User: The target is a DUF4258 domain-containing protein from Methylobacterium. How does this 92-residue minibinder sit on it?

Target: MPRYIFDVHDDGPVEWGDDGVECADRDEIERRVHTLIVAAQQRQVARGSLEALTTIYVHHESNGIVLVASVRPGEDVQFGWTPGSGGE

Starting design: SNEAIKFFKSLFGDEIMIELKNRRPDLFFEVMQLAEAMKNEEFYKEVFKLIVEFLKLQKYSAEEFKETYEEYSKKRGLKGKELFEEILKELQ

Reply: It lays its helices against the target's strands and loops. The structures and binding effects here are all computed, not measured. I mark the target's residues with "target"; all others are the binder's.

In helix 2, D26, L27 and E30 cover target H9, Y57 and H59. In helix 4, E71, Y72, K75 and R76 gather around target W16, and R76 forms a salt bridge with target D7. L11 in helix 1 rests on target V68, and loop residue R24 meets target D10. This design is the baseline until a mutant beats it.

User: Before I order F7I+I18N+R24Y+R76Q, does it hurt binding?

Reply: Yes, predicted binding suffers. Glutamine lacks the charge R76 offers target D7, and R24Y replaces a side chain that hydrogen-bonds to the backbone of target D10. Either could matter, but the mutant has no reliable placement, so its new contacts are unknown.

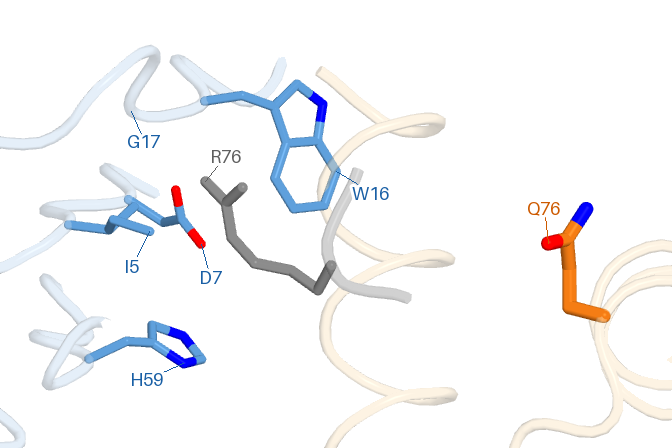
R76Q near target D7, W16 and G17, with the old side chain gray, the new one orange and target residues blue. Here and below, any dashes link polar atoms that lie close in one sampled model; some don't hold up in repeat predictions, and the text doesn't count them.

User: Give a verdict on A37S: tighter, looser or the same?

Reply: Looser, by prediction, with no dependable pose. A37 in helix 2 has no lasting contact with the target, so contacts don't explain the drop.

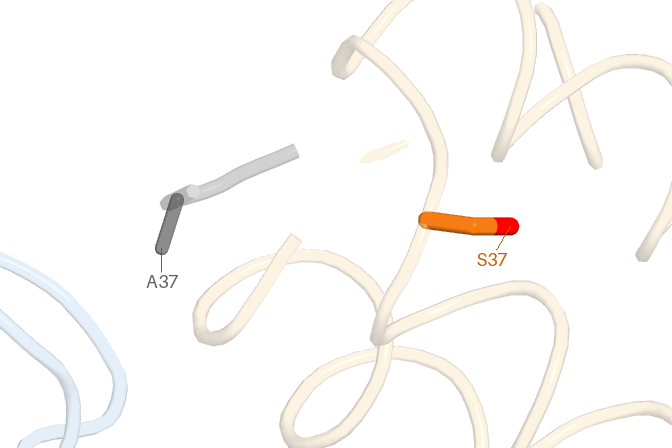
A37S, with no target residue close enough to draw.

User: L11M+E30P+Y72M+R76D: keep or toss?

Reply: Toss; modelled binding worsens and the pose is uncertain. R76D would put a negative charge beside target D7, and Y72M removes an aromatic ring from target W16. Proline cannot make E30's hydrogen bond to target H59 and may also distort helix 2.

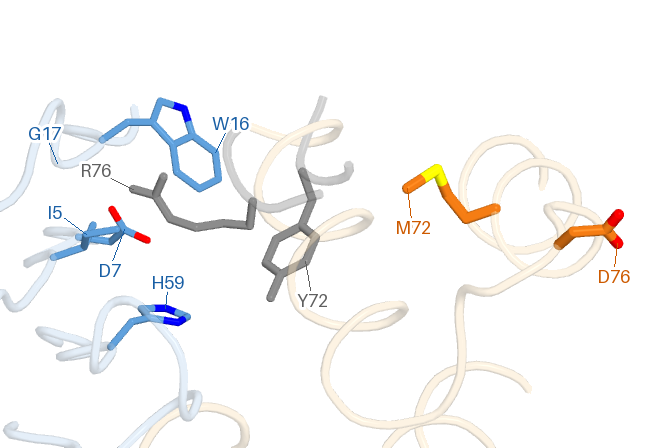
R76D and Y72M near target D7 and W16.

User: Up, down or flat: how does R24Q+D26N+E30Q+R76S affect binding?

Reply: Down, in the prediction. Four charged interface residues become neutral, and the binder finds no clear seat. Any relief from the like charges of E30 and target D7 may be outweighed by losing the R76 salt bridge.

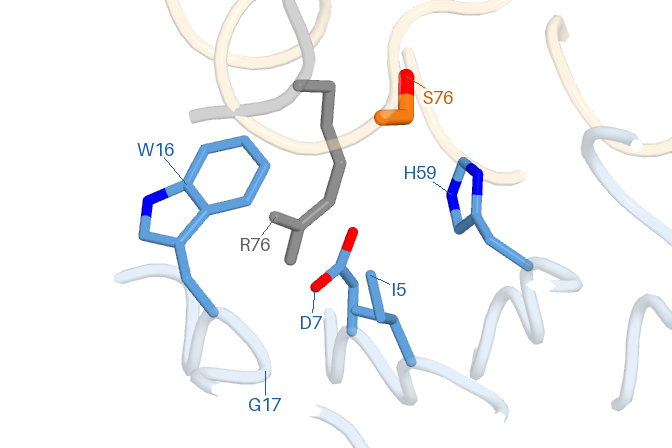
R76S near target D7, W16 and G17.

User: Is F7R+E15D+E71S+R76K worse at binding than the baseline?

Reply: Yes, it is predicted to be worse, with no trustworthy pose. Serine is probably too short to pack against and hydrogen-bond to target W16 as E71 does. Lysine keeps R76's charge but may not reach both target D7 and the backbone of target G17.

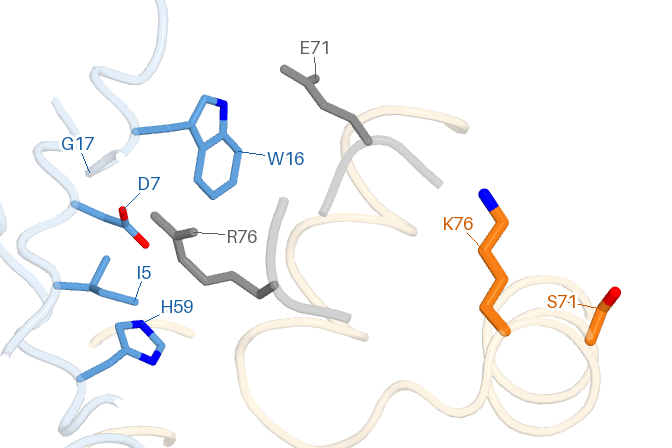
R76K and E71S near target D7, W16 and G17.

User: Would E19S+R24L+L27S+Y60F bind any differently?

Reply: Yes, more weakly in the model, and its placement is unresolved. Leucine cannot supply R24's hydrogen bond to target D10, and serine offers less nonpolar surface than L27 to target H9 and Y57. Neither edit is isolated.

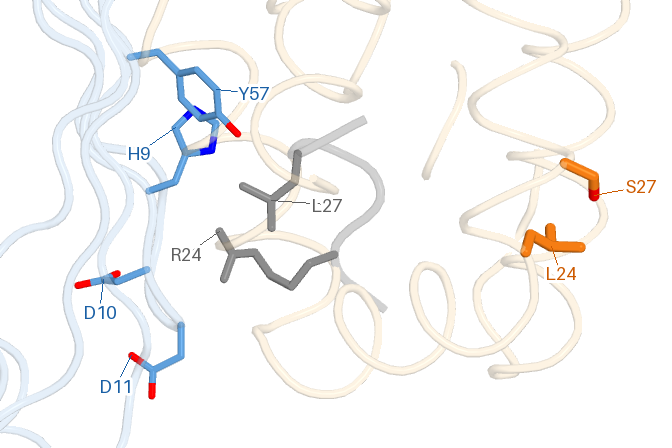
R24L and L27S near target H9, D10 and Y57.

User: Before A4E+F7L+D26L+A37S goes on the order sheet, does it hurt binding?

Reply: No, it is predicted to help, and it becomes the baseline. The pose shifts. Position 26 trades a hydrogen bond with target H9 for leucine packing against target W16, a natural partner for a nonpolar side chain. S37 hydrogen-bonds to the backbone of target I65, while E4 and L7 only graze target P83 and G80, respectively.

Elsewhere, E30 gains a hydrogen bond to target H9, D14 pairs with target R72, and L34 meets target V68. A37S loses on its own, so its effect seems to depend on context, and no single edit earns the credit.

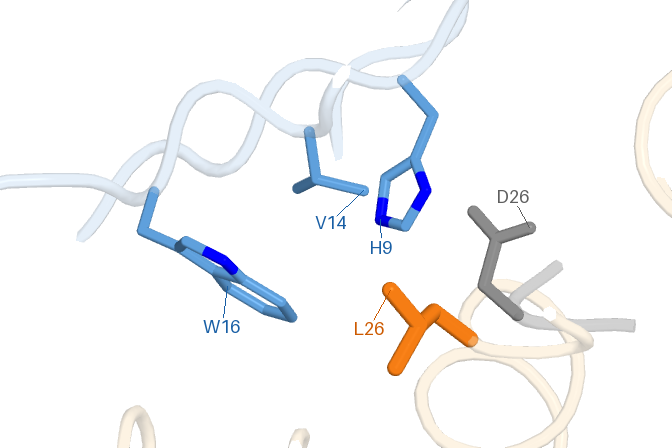
D26L near target H9, V14 and W16.

User: Your verdict on E3F+E30D+L34A+S37D: tighter, looser or the same?

Reply: Much looser, as computed, with no settled pose. Aspartate may fall short of E30's hydrogen bonds to target H9 and H59. Alanine gives up much of the side chain L34 presses against target I65 and V68, and S37D replaces the hydroxyl that binds the target backbone.

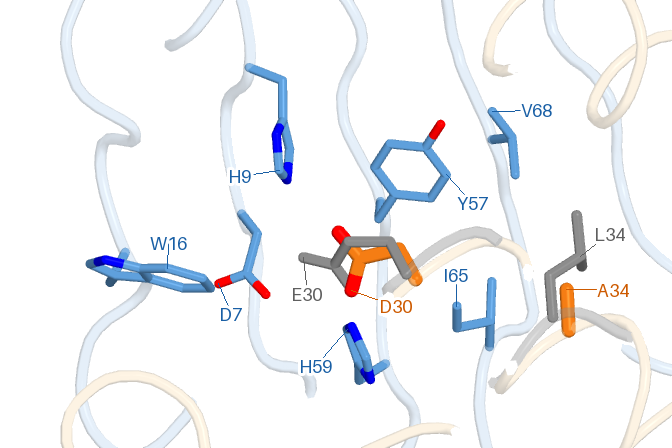
E30D and L34A near target H9, H59, I65 and V68.

User: K75R: keep or toss?

Reply: Toss; predicted binding worsens and the pose becomes doubtful. K75 in helix 4 lies against target W16. Arginine keeps the charge and commonly stacks on tryptophan, so that contact doesn't explain the loss.

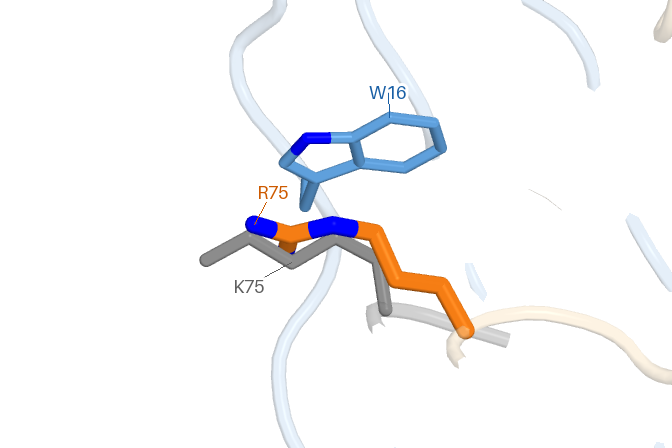
K75R beside target W16.

User: Up, down or flat for L7F+L11W+L34I+R76A?

Reply: Sharply down, by prediction, with no reliable placement. R76A removes the salt bridge to target D7, and L34I changes the shape facing target I65 and V68. The two larger rings in helix 1 might also crowd the interface.

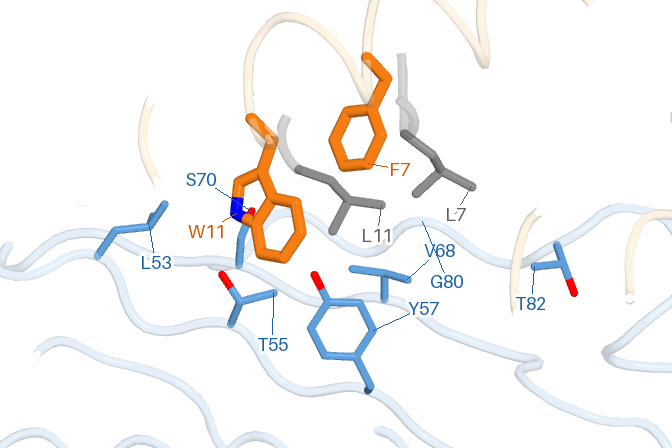
L11W and L7F near target V68, S70 and G80.

User: Is E3S+E30Q+L34A+R76P worse than the baseline?

Reply: Yes, far worse in the model, which cannot place it with confidence. Proline forfeits the salt bridge to target D7 and may disturb helix 4. E30Q and L34A alter the helix 2 face that spans target H9 to V68, so several causes are plausible.

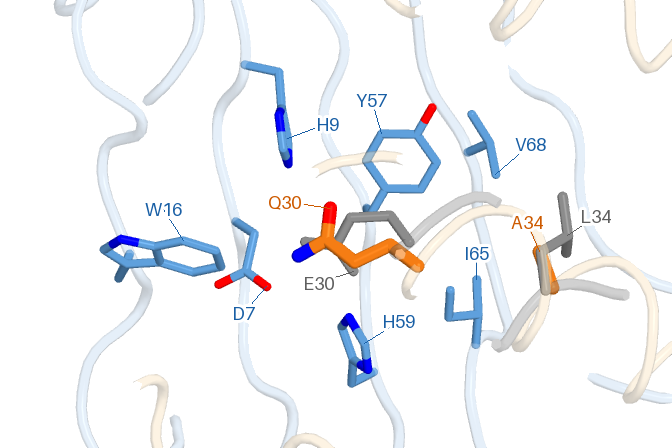
E30Q and L34A near target H9, H59, I65 and V68.

User: Would E4M+L11E+N22Q+R76K change binding?

Reply: Yes, it is expected to bind far more weakly, and its pose is undetermined. E4 and N22 only brush the target, and L11 has no stable contact in this baseline. Lysine might pair with target D7 less well than arginine, but that is a guess.

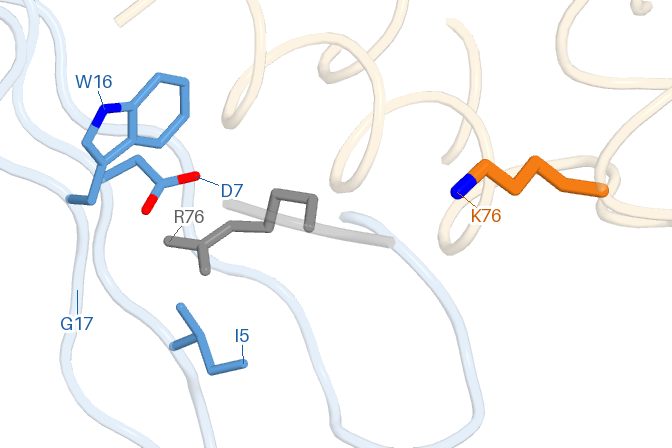
R76K near target D7 and W16.

User: Before I order E4M alone, does it hurt binding?

Reply: Yes, predicted binding suffers badly, with no credible pose. This edit could therefore account for the previous loss without R76K. E4, at the start of helix 1, merely skims target P83, so contacts don't explain the size of the effect.

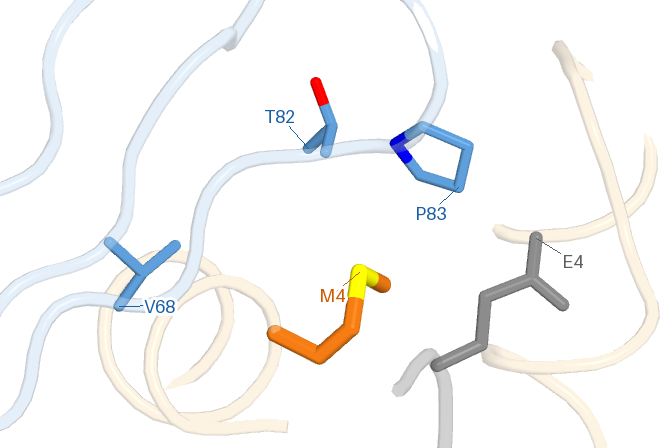
E4M near target V68, T82 and P83.

User: Tighter, looser or the same with E3F+L11F+D14Q+E30V?

Reply: Much looser, by prediction, and without a clear pose. D14Q gives up the salt bridge to target R72. Valine cannot hydrogen-bond to target H9 or H59 as E30 does, and it is also less suited to a helix.

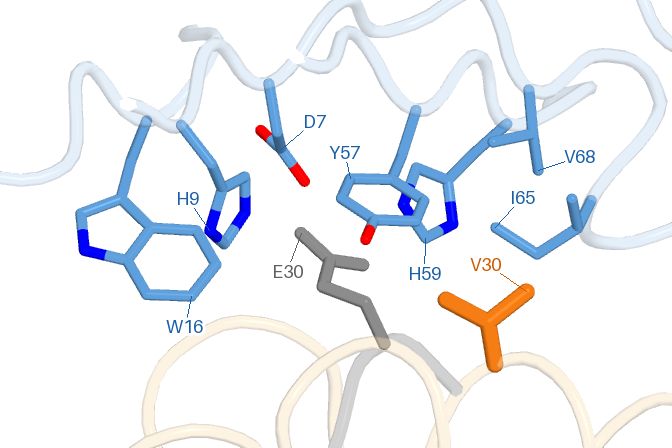
E30V near target H9, Y57 and H59.

User: D14A+V31N+E67K+K75R: keep or toss?

Reply: Keep; modelled binding improves greatly, making this the baseline. V31 in helix 2 hardly reaches target Y57, whereas N31 packs against it and hydrogen-bonds to it, which suits a ring bearing a hydroxyl. A14 loses the salt bridge and only grazes target L53 and R72, so that bridge appears dispensable. R75 lies on target W16 as lysine does, and position 67 still has no lasting contact.

F8 now packs against target G80 and T82, and L11 against target S70, while L34 lets go of target V68 and S37 loses its hydrogen bond. N31 is an attractive explanation but is not isolated. K75R is carried forward despite losing alone.

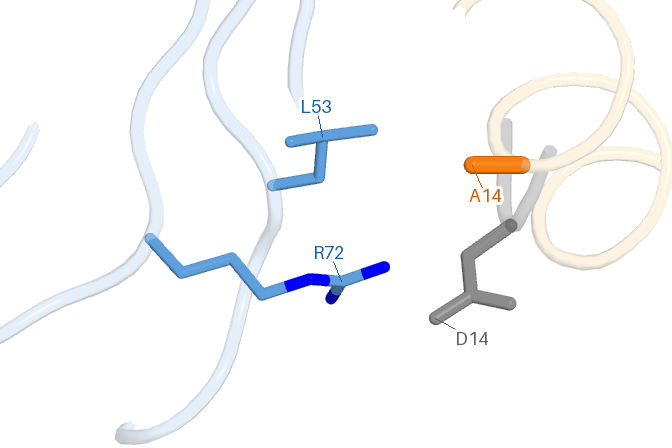
D14A near target L53 and R72.

User: Does E15L+L26M+L27T+R76S send binding up, down or flat?

Reply: Far down, as computed, with no dependable placement. Leucine cannot make the hydrogen bonds E15 now forms with target T55 and Y57, and serine cannot replace R76's salt bridge. The other two edits reshape the packing against target V14, W16 and H9.

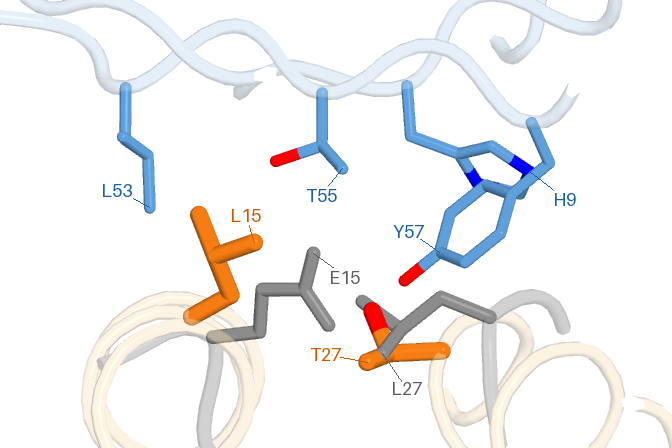
E15L and L27T near target H9, T55 and Y57.

User: Is S1D+A14K+E30V+Q33N worse than the baseline?

Reply: Yes, it is predicted to be far worse, and the pose is uncertain. E30V again removes the hydrogen bonds to target H9 and H59. A14K may bring a positive charge near target R72, and Q33N shortens a side chain resting on target I65.

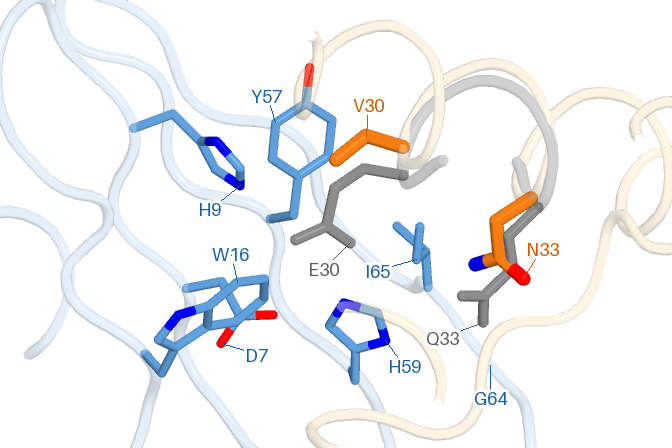
E30V and Q33N near target H9, H59 and I65.

User: Would L27A bind any differently?

Reply: Yes, more strongly in the prediction, so it becomes the baseline. Alanine still packs against target H9, although L11 loses its packing on target S70 and E15 its packing on target T55. With no contact gained, the reason is unclear; a smaller side chain may let helix 2 settle more comfortably. Serine and threonine here appear only in losing combinations, so their own effects are unknown.

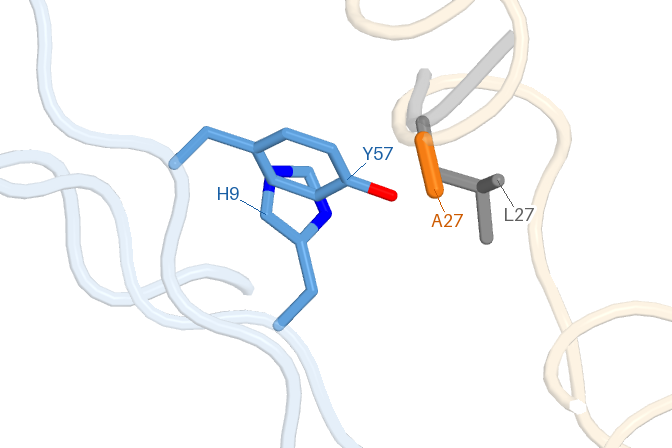
L27A near target H9 and Y57.

User: Which design is best overall?

Reply: The one carrying A4E+F7L+D14A+D26L+L27A+V31N+A37S+E67K+K75R. It has a confidently modelled interface and far better predicted binding than the start.

Final design: SNEEIKLFKSLFGAEIMIELKNRRPLAFFENMQLAESMKNEEFYKEVFKLIVEFLKLQKYSAEEFKKTYEEYSKRRGLKGKELFEEILKELQ

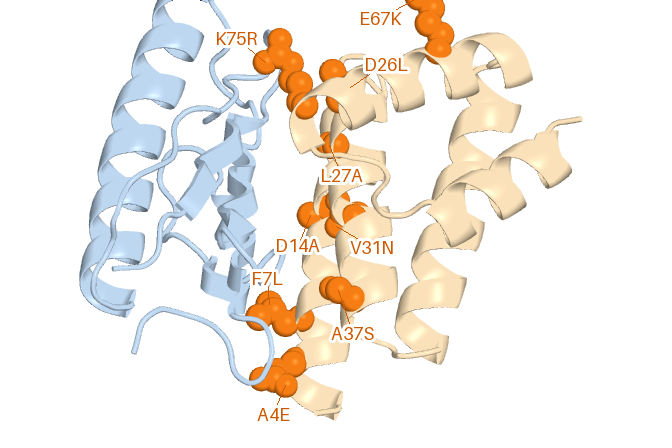
The final complex, with the target pale blue, the binder pale orange and side chains that differ from the start as orange spheres.

User: What does this target want from a binder?

Reply: The predictions favor a helix 2 that mixes nonpolar packing with well-placed hydrogen bonds. L26 covers target V14 and W16, and a small alanine at 27 fits against target H9. E30 hydrogen-bonds to target H9 and H59 despite the nearby negative charge of target D7, and N31 bonds to target Y57. Q33 and L34 rest on target I65, and M38 on target P83.

Helix 1 supplies hydrophobic side chains: F8 against target V68 and G80 through T82, L11 against target V68, and I18 against target L53. Helix 4 supplies rings and positive charge: Y72 and R75 lie on target W16, R75 pairs with target D18, and R76 with both target D7 and D18.

The predictions argue against replacing E30 or R76, or changing L34, since every mutant that does so loses, though always alongside other edits. They also disfavor methionine in place of E4. S37 and R75 appear to work only in the right company, so the modelled advantage belongs to these residues in combination.